# An antibody Fv against a Streptomyces glutaredoxin-like protein

## The starting design and how it sits

The starting design is an antibody Fv, with a heavy chain (HC) and a light chain (LC), directed at a glutaredoxin-like protein from Streptomyces. Every structure and binding effect described here is a computational prediction, not a measurement.

Target sequence: MQGTLTMYSTTWCGYCRRLKSQLDREGISYVEINIEEDPQSAAFVEKANNGNQTVPTVLVVPPNGGENIVMTNPSLAQVKQALAI

Starting design: VH: DVQLQESGPSLVKPSQTLSLTCSVTGDSVTSVAWSWIRKFPGNRLEYMGYVDSDGSATYNPSLKSRISITRDTSKNQYYLDLNSVTTEDTATYYCANRPLEYWGQGTLVTVSA VL: DIVLTQSPATLSVTPGNSVSLSCRASQSVIHLLHWYQQKSHESPRLLIKYGAVRESGIPSRFRGRGRGTRFRLSINSVETEDFGMYFCQQILESPRTFGGGTKLEIK

Folding the sequences together gives this model.
């Protein structure tokens, strides 16, 4: 029923800070994973990005039960569409 | 108030196709994704696959050559077809919405000669 | 496929005592893990979503915690209605695999 949003990030990532700021302003909840502290999550991001640890990368579990959605450096609008909000 | 109900045969012979129906009330088969799950003797659960809101289906790769999940939007039903069954397909079969919040009661299907 | 290993396979408890059930994933599933209860002759019932969020109507004595590869389901002051099977499920990738279950039974 409810979807979820996971953001893979690093502390130095400017695009990550921008997306987080946008999400916070809209009251959109997310779980943040710092890939520098989590080797298995870094591997997930590499697989999603053709071998690169590109951040932000987001994972959405959609509320309607569709396939999970992975997006690299998405806009707020793309994130909201994936969450169906 | 979402309710799901499995129906179909309780006994299927080896090599035949196992066919089950899930009847959905309180929600539309087009509004969300809908799943089939089975529980083997010994309490092992297997996620079999689902049909999405647009009618496309996704299957567990272990079953992909044998499984079909379809729907009939006019009857608000979705279906499981499992081809070429063996005794190893004996299980209780459940339908559920894809997040697995609402489950049918389950139906035991025995595959036996 | 992501393998989920649940332990112990069977847990015997006297009502009123507290227990903790384990689920370990073969690779990180971050917080994308659900817990289910299945009592005898019933369908599975969703208890905990996303590692820690209780489903509506689930008593507060059920608490989930964990992230990554190690997850636990705690039941404080077990009641007689709590006996049955408990399963974890990962929802990070297809197929959304289940653990082998823990049977909670009366001591």
């Amino acid at each position: 029923m409810q979807g979820t949003l996971t953001m893979y990030s690093t502390t130095w990532c400017g695009y990550c800070r921008r997306l987080k700021s946008q999400l916070d302003r809209e009251g959109i909840s997310y779980v943040e994973i710092n890939i520098e502290e989590d080797p298995q999550s870094a591997a997930f991001v590499e697989k999603a990005n053709n071998g690169n640890q590109t951040v932000p990368t987001v994972l959405v579990v959609p509320p309607n039960g569709g396939e999970n959605i992975v997006m690299t450096n998405p806009s707020l609008a793309q994130v909201k569409q994936a969450l169906a909000i | 108030d979402v309710q799901l109900q499995e129906s179909g045969p309780s006994l299927v012979k080896p090599s035949q196709t196992l066919s089950l129906t899930c009847s959905v009330t309180g929600d539309s088969v087009t509004s969300v994704a809908w799943s089939w799950i089975r529980k083997f003797p010994g309490n092992r659960l297997e996620y079999m696959g689902y049909v999405d809101s647009d009618g496309s289906a996704t299957y567990n790769p272990s079953l992909k050559s044998r499984i079909s999940i379809t729907r009939d939007t006019s009857k608000n039903q979705y279906y499981l077809d499992l081809n070429s069954v063996t005794t190893e397909d004996t299980a209780t079969y459940y339908c559920a919405n894809r997040p697995l919040e609402y489950w049918g009661q389950g139906t035991l299907v025995t595959v036996s000669a | 496929d992501i393998v989920l290993t649940q332990s112990p396979a069977t847990l015997s408890v006297t009502p009123g005592n507290s227990v903790s059930l384990s689920c370990r994933a073969s690779q990180s599933v971050i917080h994308l893990l659900h817990w289910y209860q299945q009592k005898s002759h019933e369908s599975p019932r969703l208890l905990i979503k996303y590692g820690a969020v209780r489903e509506s109507g689930i008593p507060s004595r059920f608490r989930g915690r964990g992230r990554g590869t190690r997850f636990r389901l705690s039941i404080n002051s077990v009641e007689t209605e709590d006996f049955g099977m408990y399963f974890c499920q990962q929802i990070l990738e297809s197929p959304r695999t289940f653990g082998g279950g823990t049977k909670l039974e009366i001591k």

Numbering is sequential along each chain. Binder residues carry the label HC or LC, and all others belong to the target.

The heavy chain mainly holds the target loop running from P62 to N68. HC A33 makes a backbone hydrogen bond with N64, HC R98 bonds to the backbone of G65 and G66, and HC Y50 and HC T58 bond to E67. The light chain covers the neighboring strands at T4, T6, V31, I33 and V61, reaches helical Q40, and bonds to N68 through CDR-L3.

Each trial is compared with the working design, the best one so far.

## CDR-H3 and the target's loop and strands

In trial 1, HC R98Y with LC H31Y is predicted to be favorable for binding. HC Y98 gives up the arginine's backbone hydrogen bonds and lies against M1, N64 and G65. LC Y31 keeps the histidine's contact with V31 and also reaches T6, touching it and hydrogen bonding to it. Broad rings plausibly suit the exposed glycine backbone and the short strand side chains, though neither edit can be credited alone. Both enter the working design.

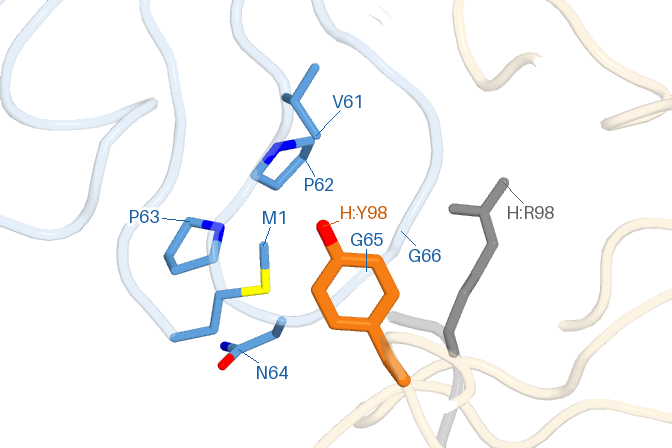
HC R98Y beside target M1 and V61 to G66, with the old side chain gray, the new one orange and target residues blue. Throughout, dashed lines are the polar contacts of just the one model drawn; the text goes by what most predictions agree on, which may be fewer bonds.

Summary for trial 2, HC A33G/Y98F: a neutral change in predicted binding. HC G33 loses the backbone bond to N64, while HC F98 rests on G65 and G66 and leaves M1 and N64. The tyrosine hydroxyl thus seems dispensable here, although the paired edits could mask each other. The working design stays.

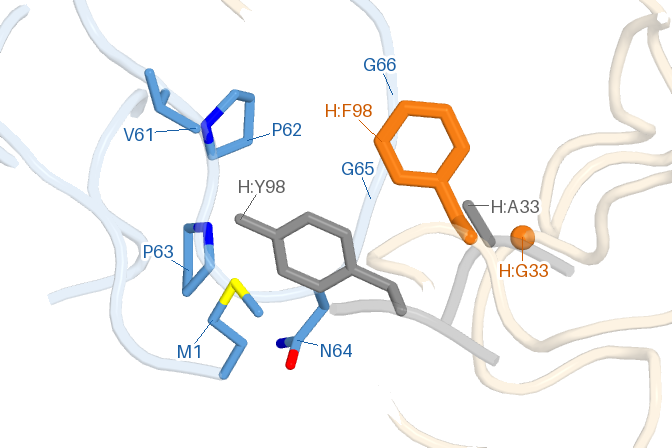
HC A33G/Y98F with target M1 and V61 to G66.

## The light chain at the helix and loop

Note for trial 3: LC Q27K/S28A is expected to weaken the complex. LC A28 preserves the serine's contacts with Q40, but LC K27 replaces a glutamine that only grazed Q40 and brings a positive charge near target K47. LC I30 also loses T6 and I33, and LC L92 loses F44. Charge repulsion is a plausible cause, and the pair is dropped.

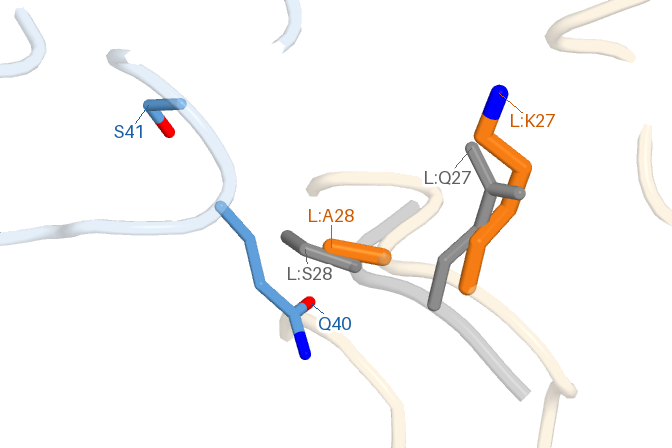
LC Q27K/S28A with target Q40 and S41.

In trial 4, LC Q27R/R96L may render the binder far less potent than the working design. No reliable model of the complex emerges, so the new contacts are unknown. Leucine cannot supply the hydrogen bonds that LC R96 makes to the G65 and G66 backbone, and LC position 27 again becomes positive. Either could matter, and neither edit is kept.

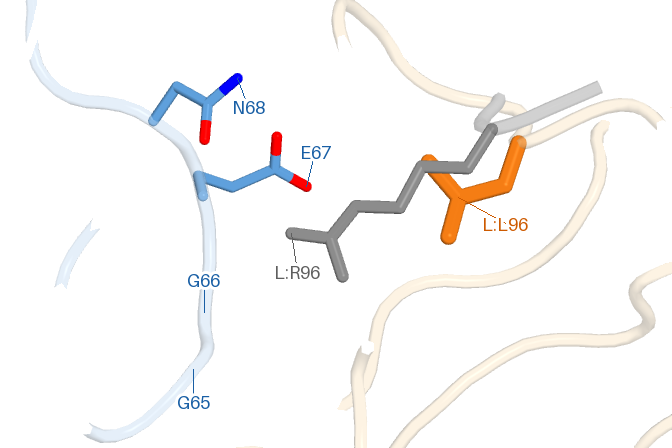
LC R96L with target G65 to N68.

## Around the loop from N64 to N68

There is reason to expect that HC Y50Q, trial 5, makes binding neither stronger nor weaker. The tyrosine touches G66 and E67 and hydrogen bonds to the latter, whereas the glutamine bonds to the backbone of G65. HC S53 also gains a bond to N64. One polar grip on the loop apparently substitutes for another, and the tyrosine stays.

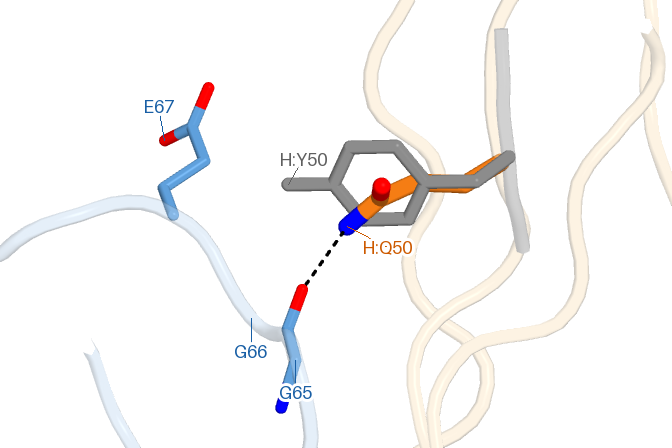
HC Y50Q with target G65, G66 and E67.

Carrying HC S31Y in trial 6, the binder forms a predicted interaction weaker than that of the working design. Like the serine, the tyrosine only brushes N64, so its bulk buys no new contact. HC Y98 loses M1, but the contacts offer little further explanation. The serine is retained.

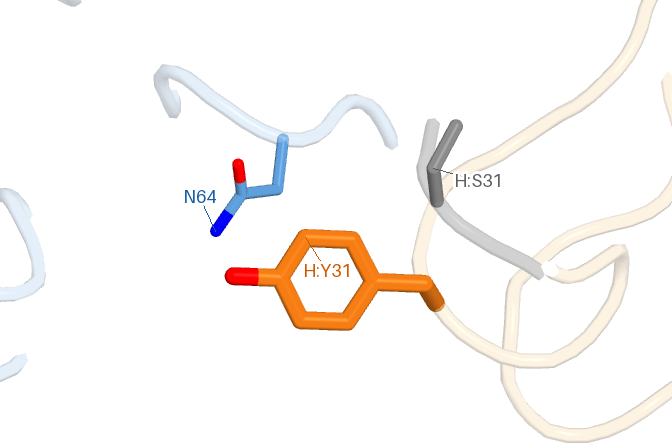
HC S31Y with target N64.

In trial 7, HC S31T with LC L92Q is predicted to be unfavorable for binding. HC T31 remains at the fringe of N64. LC Q92 keeps the backbone bond to N68 but loses the leucine's contact with F44. A polar amide may be a poorer neighbor for that aromatic ring, though the threonine could also contribute. Both edits are set aside.

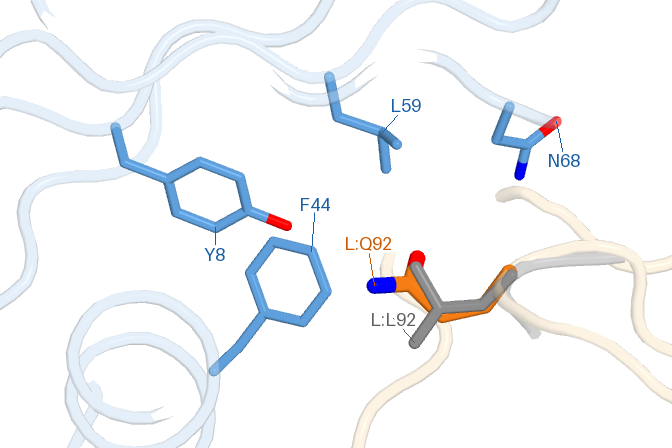
LC L92Q with target Y8, F44, L59 and N68.

Summary for trial 8, HC V32T: no real change in predicted binding. Threonine has nearly the shape of valine and rests against N64 in the same way. HC Y98 gains a bond to the P62 backbone, while LC R96 loses its bond to G65. This position appears to tolerate a hydroxyl, but the working design keeps valine.

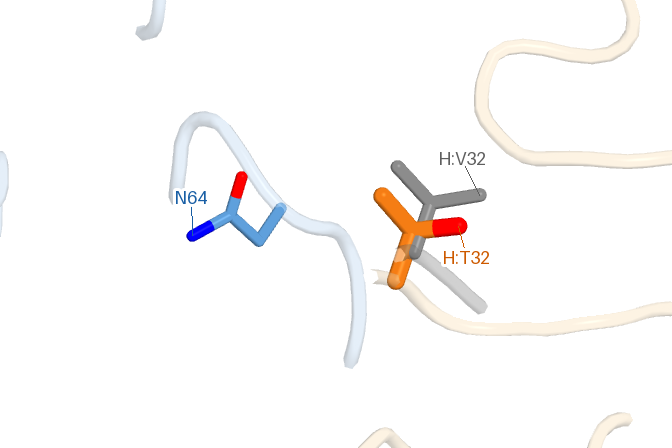
HC V32T with target N64.

Note for trial 9: LC L32G/S94R is expected to weaken the complex greatly. The binder can no longer be placed dependably on the target. Glycine removes the side chain that covers V61, and arginine replaces a small serine bonded to E67. Arginine could in principle pair with that glutamate, so lost nonpolar contact or crowding is the likelier guess. The pair is discarded.

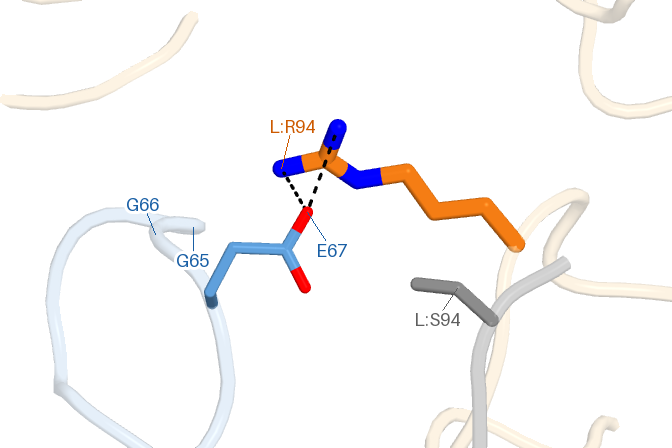
LC S94R with target G65, G66 and E67.

In trial 10, HC S53N is predicted to leave the binder about as potent as the working design. Both small polar residues merely skim N64, and no other contact changes. The edit is not carried forward.

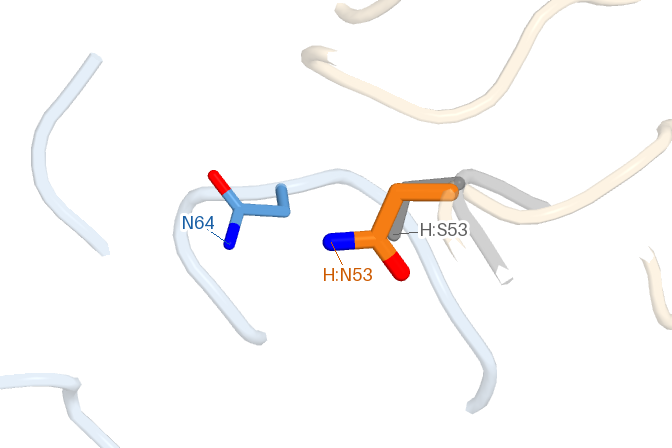
HC S53N with target N64.

## CDR-H3 and CDR-L1 together

There is reason to expect that trial 11, HC Y98A with LC Y31D, makes binding weaker. HC A98 retains G65 but loses M1 and N64. LC D31 loses T6 and hardly reaches V31. Short side chains presumably leave bare the surfaces that the rings covered, and the tyrosines stay.

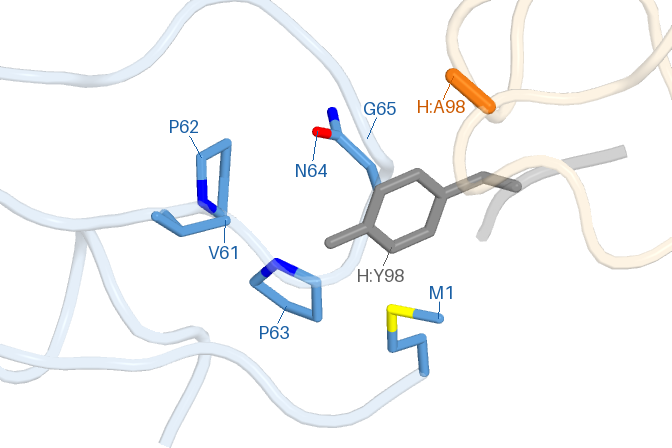
HC Y98A with target M1 and V61 to G65.

Carrying HC Y98R and LC Y31Q in trial 12, the binder forms a much weaker predicted interaction than the working design does. HC R98 recovers its original backbone bonds to G65 and G66, but LC Q31 makes only glancing contact with T4, T6 and V31. HC Y50 and HC T58 also lose bonds to E67. Length and hydrogen bonding ability seem not to replace the rings, although the two positions cannot be judged separately. Neither edit is kept.

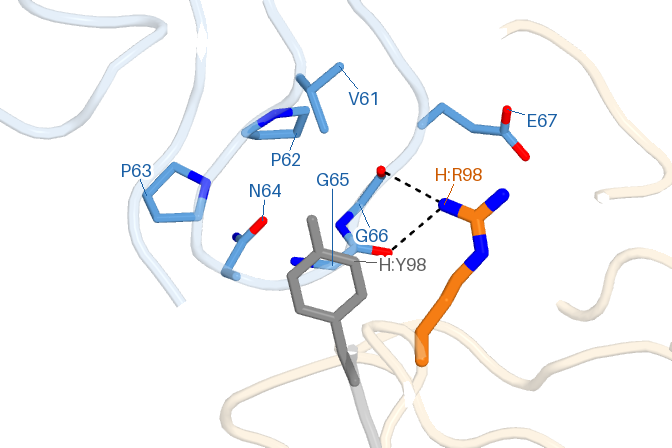
HC Y98R with target V61 to E67.

## The rim of the interface

In trial 13, HC V32I with LC G51A is predicted to be favorable for binding. HC I32 lies against N64 as the valine did, and LC position 51 has no steady target contact before or after. Elsewhere, LC Y50 bonds to the Q2 backbone and LC R96 to N68, while HC T58 loses E67, HC Y98 loses M1 and LC L92 loses F44. These exchanges do not clearly explain the gain, though a fuller fit at N64 or a stiffer CDR-L2 might. Both edits join the working design.

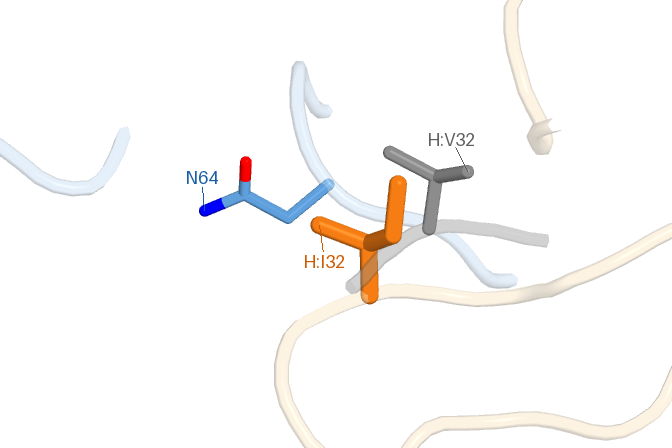
HC V32I with target N64.

Summary for trial 14, HC D52N: a neutral change in predicted binding. The aspartate lightly touches G65 and G66, and the asparagine only G66, while LC R96 regains a bond to the G66 backbone. The negative charge seems to matter little in this design, and the aspartate remains.

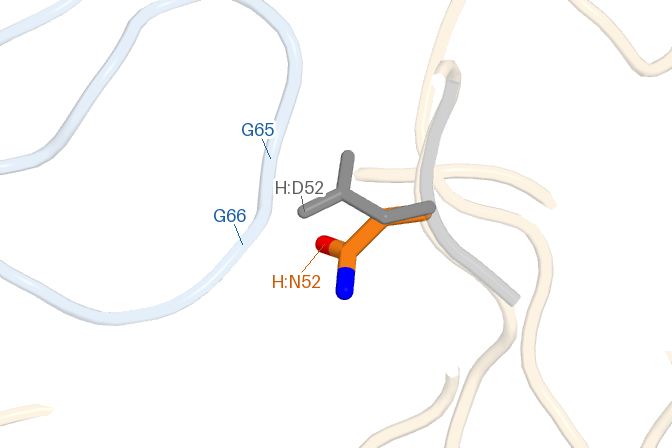
HC D52N with target G65 and G66.

## CDR-L3, CDR-L1 and CDR-H3

Note for trial 15: LC L92A is expected to weaken the complex. The backbone bond to N68 survives, but LC R96 shifts from N68 to G65 and G66, and LC Y50 loses Q2. The leucine has no steady contact with F44 in the working design, so losing that contact cannot be the explanation. Its nonpolar bulk may instead help seat CDR-L3, which would also fit the glutamine in trial 7. Leucine stays.

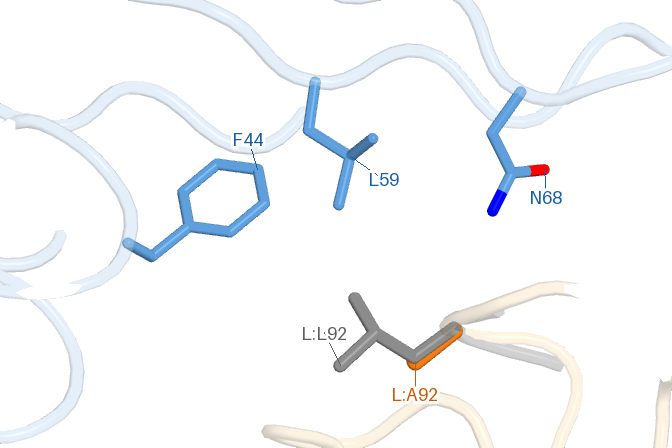
LC L92A with target F44, L59 and N68.

In trial 16, LC S28D/L32Y may render the binder far less potent than the working design. The prediction yields no trustworthy bound arrangement. Aspartate adds a charge beside Q40, and tyrosine may be too large for the leucine's place against V61. Together with trial 9, this hints at a size requirement at LC position 32, though both trials include a second edit. The pair is dropped.

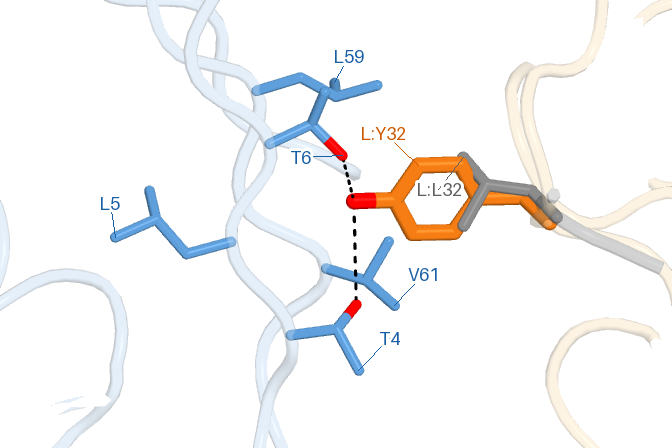
LC L32Y with target T4, L5, T6, L59 and V61.

There is reason to expect that HC P99N, trial 17, makes binding stronger. The asparagine keeps the proline's contact with M1 and adds a hydrogen bond to the P63 backbone, something proline, lacking a donor, cannot offer. HC Y50 and HC D52 also gain bonds to the G66 backbone, and HC D52 takes up contact with G65 as HC A33 loses it. The loop appears to be held more fully, and the edit is adopted.

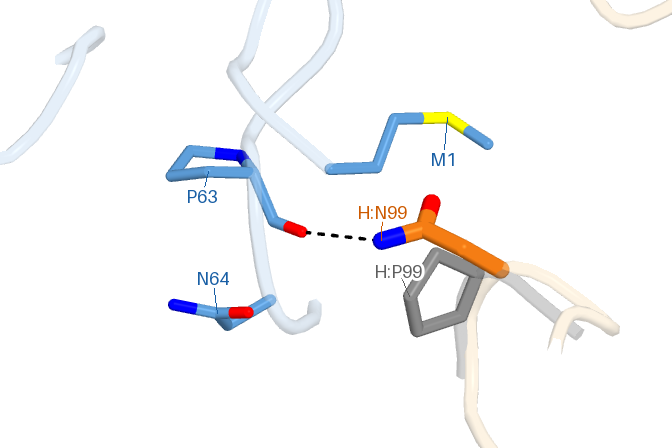
HC P99N with target M1, P63 and N64.

## What this target wants from a binder

The best design carries HC V32I/R98Y/P99N and LC H31Y/G51A. It is predicted to bind far better than the starting design, with a confidently modelled interface.

Final design: VH: DVQLQESGPSLVKPSQTLSLTCSVTGDSVTSIAWSWIRKFPGNRLEYMGYVDSDGSATYNPSLKSRISITRDTSKNQYYLDLNSVTTEDTATYYCANYNLEYWGQGTLVTVSA VL: DIVLTQSPATLSVTPGNSVSLSCRASQSVIYLLHWYQQKSHESPRLLIKYAAVRESGIPSRFRGRGRGTRFRLSINSVETEDFGMYFCQQILESPRTFGGGTKLEIK

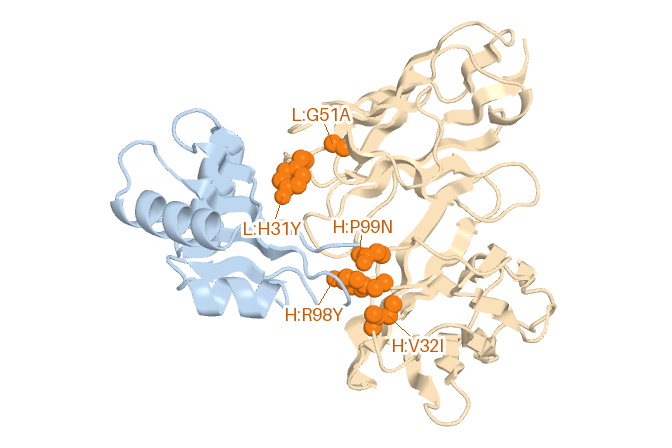
The whole final complex, with the target pale blue, the binder pale orange and side chains that differ from the start as orange spheres.

Along the target loop, the predictions favor an aromatic ring at HC 98 over P63 to G65, surrounded by hydrogen bonding partners. HC N99 meets the P63 backbone, the HC A33 backbone meets N64, and HC Y50 and HC D52 meet G66. LC S94 engages E67, while LC R96 and the CDR-L3 backbone hold N68. HC 32 takes a branched side chain against N64, with isoleucine and LC A51 favored as a pair.

On the strands, the predictions favor tyrosine at LC 31 across T4, T6 and V31, with leucine at LC 32 against V61. Leucine is also preferred at LC 92. HC 50, 52 and 53 accept the polar replacements tried, without predicted gain.

The clearest things to avoid, each tested alone, are tyrosine at HC 31 and alanine at LC 92. Paired edits also argue against positive charge at LC 27 near K47, glycine or tyrosine at LC 32, leucine at LC 96, arginine at LC 94, and removing the rings at HC 98 and LC 31 together.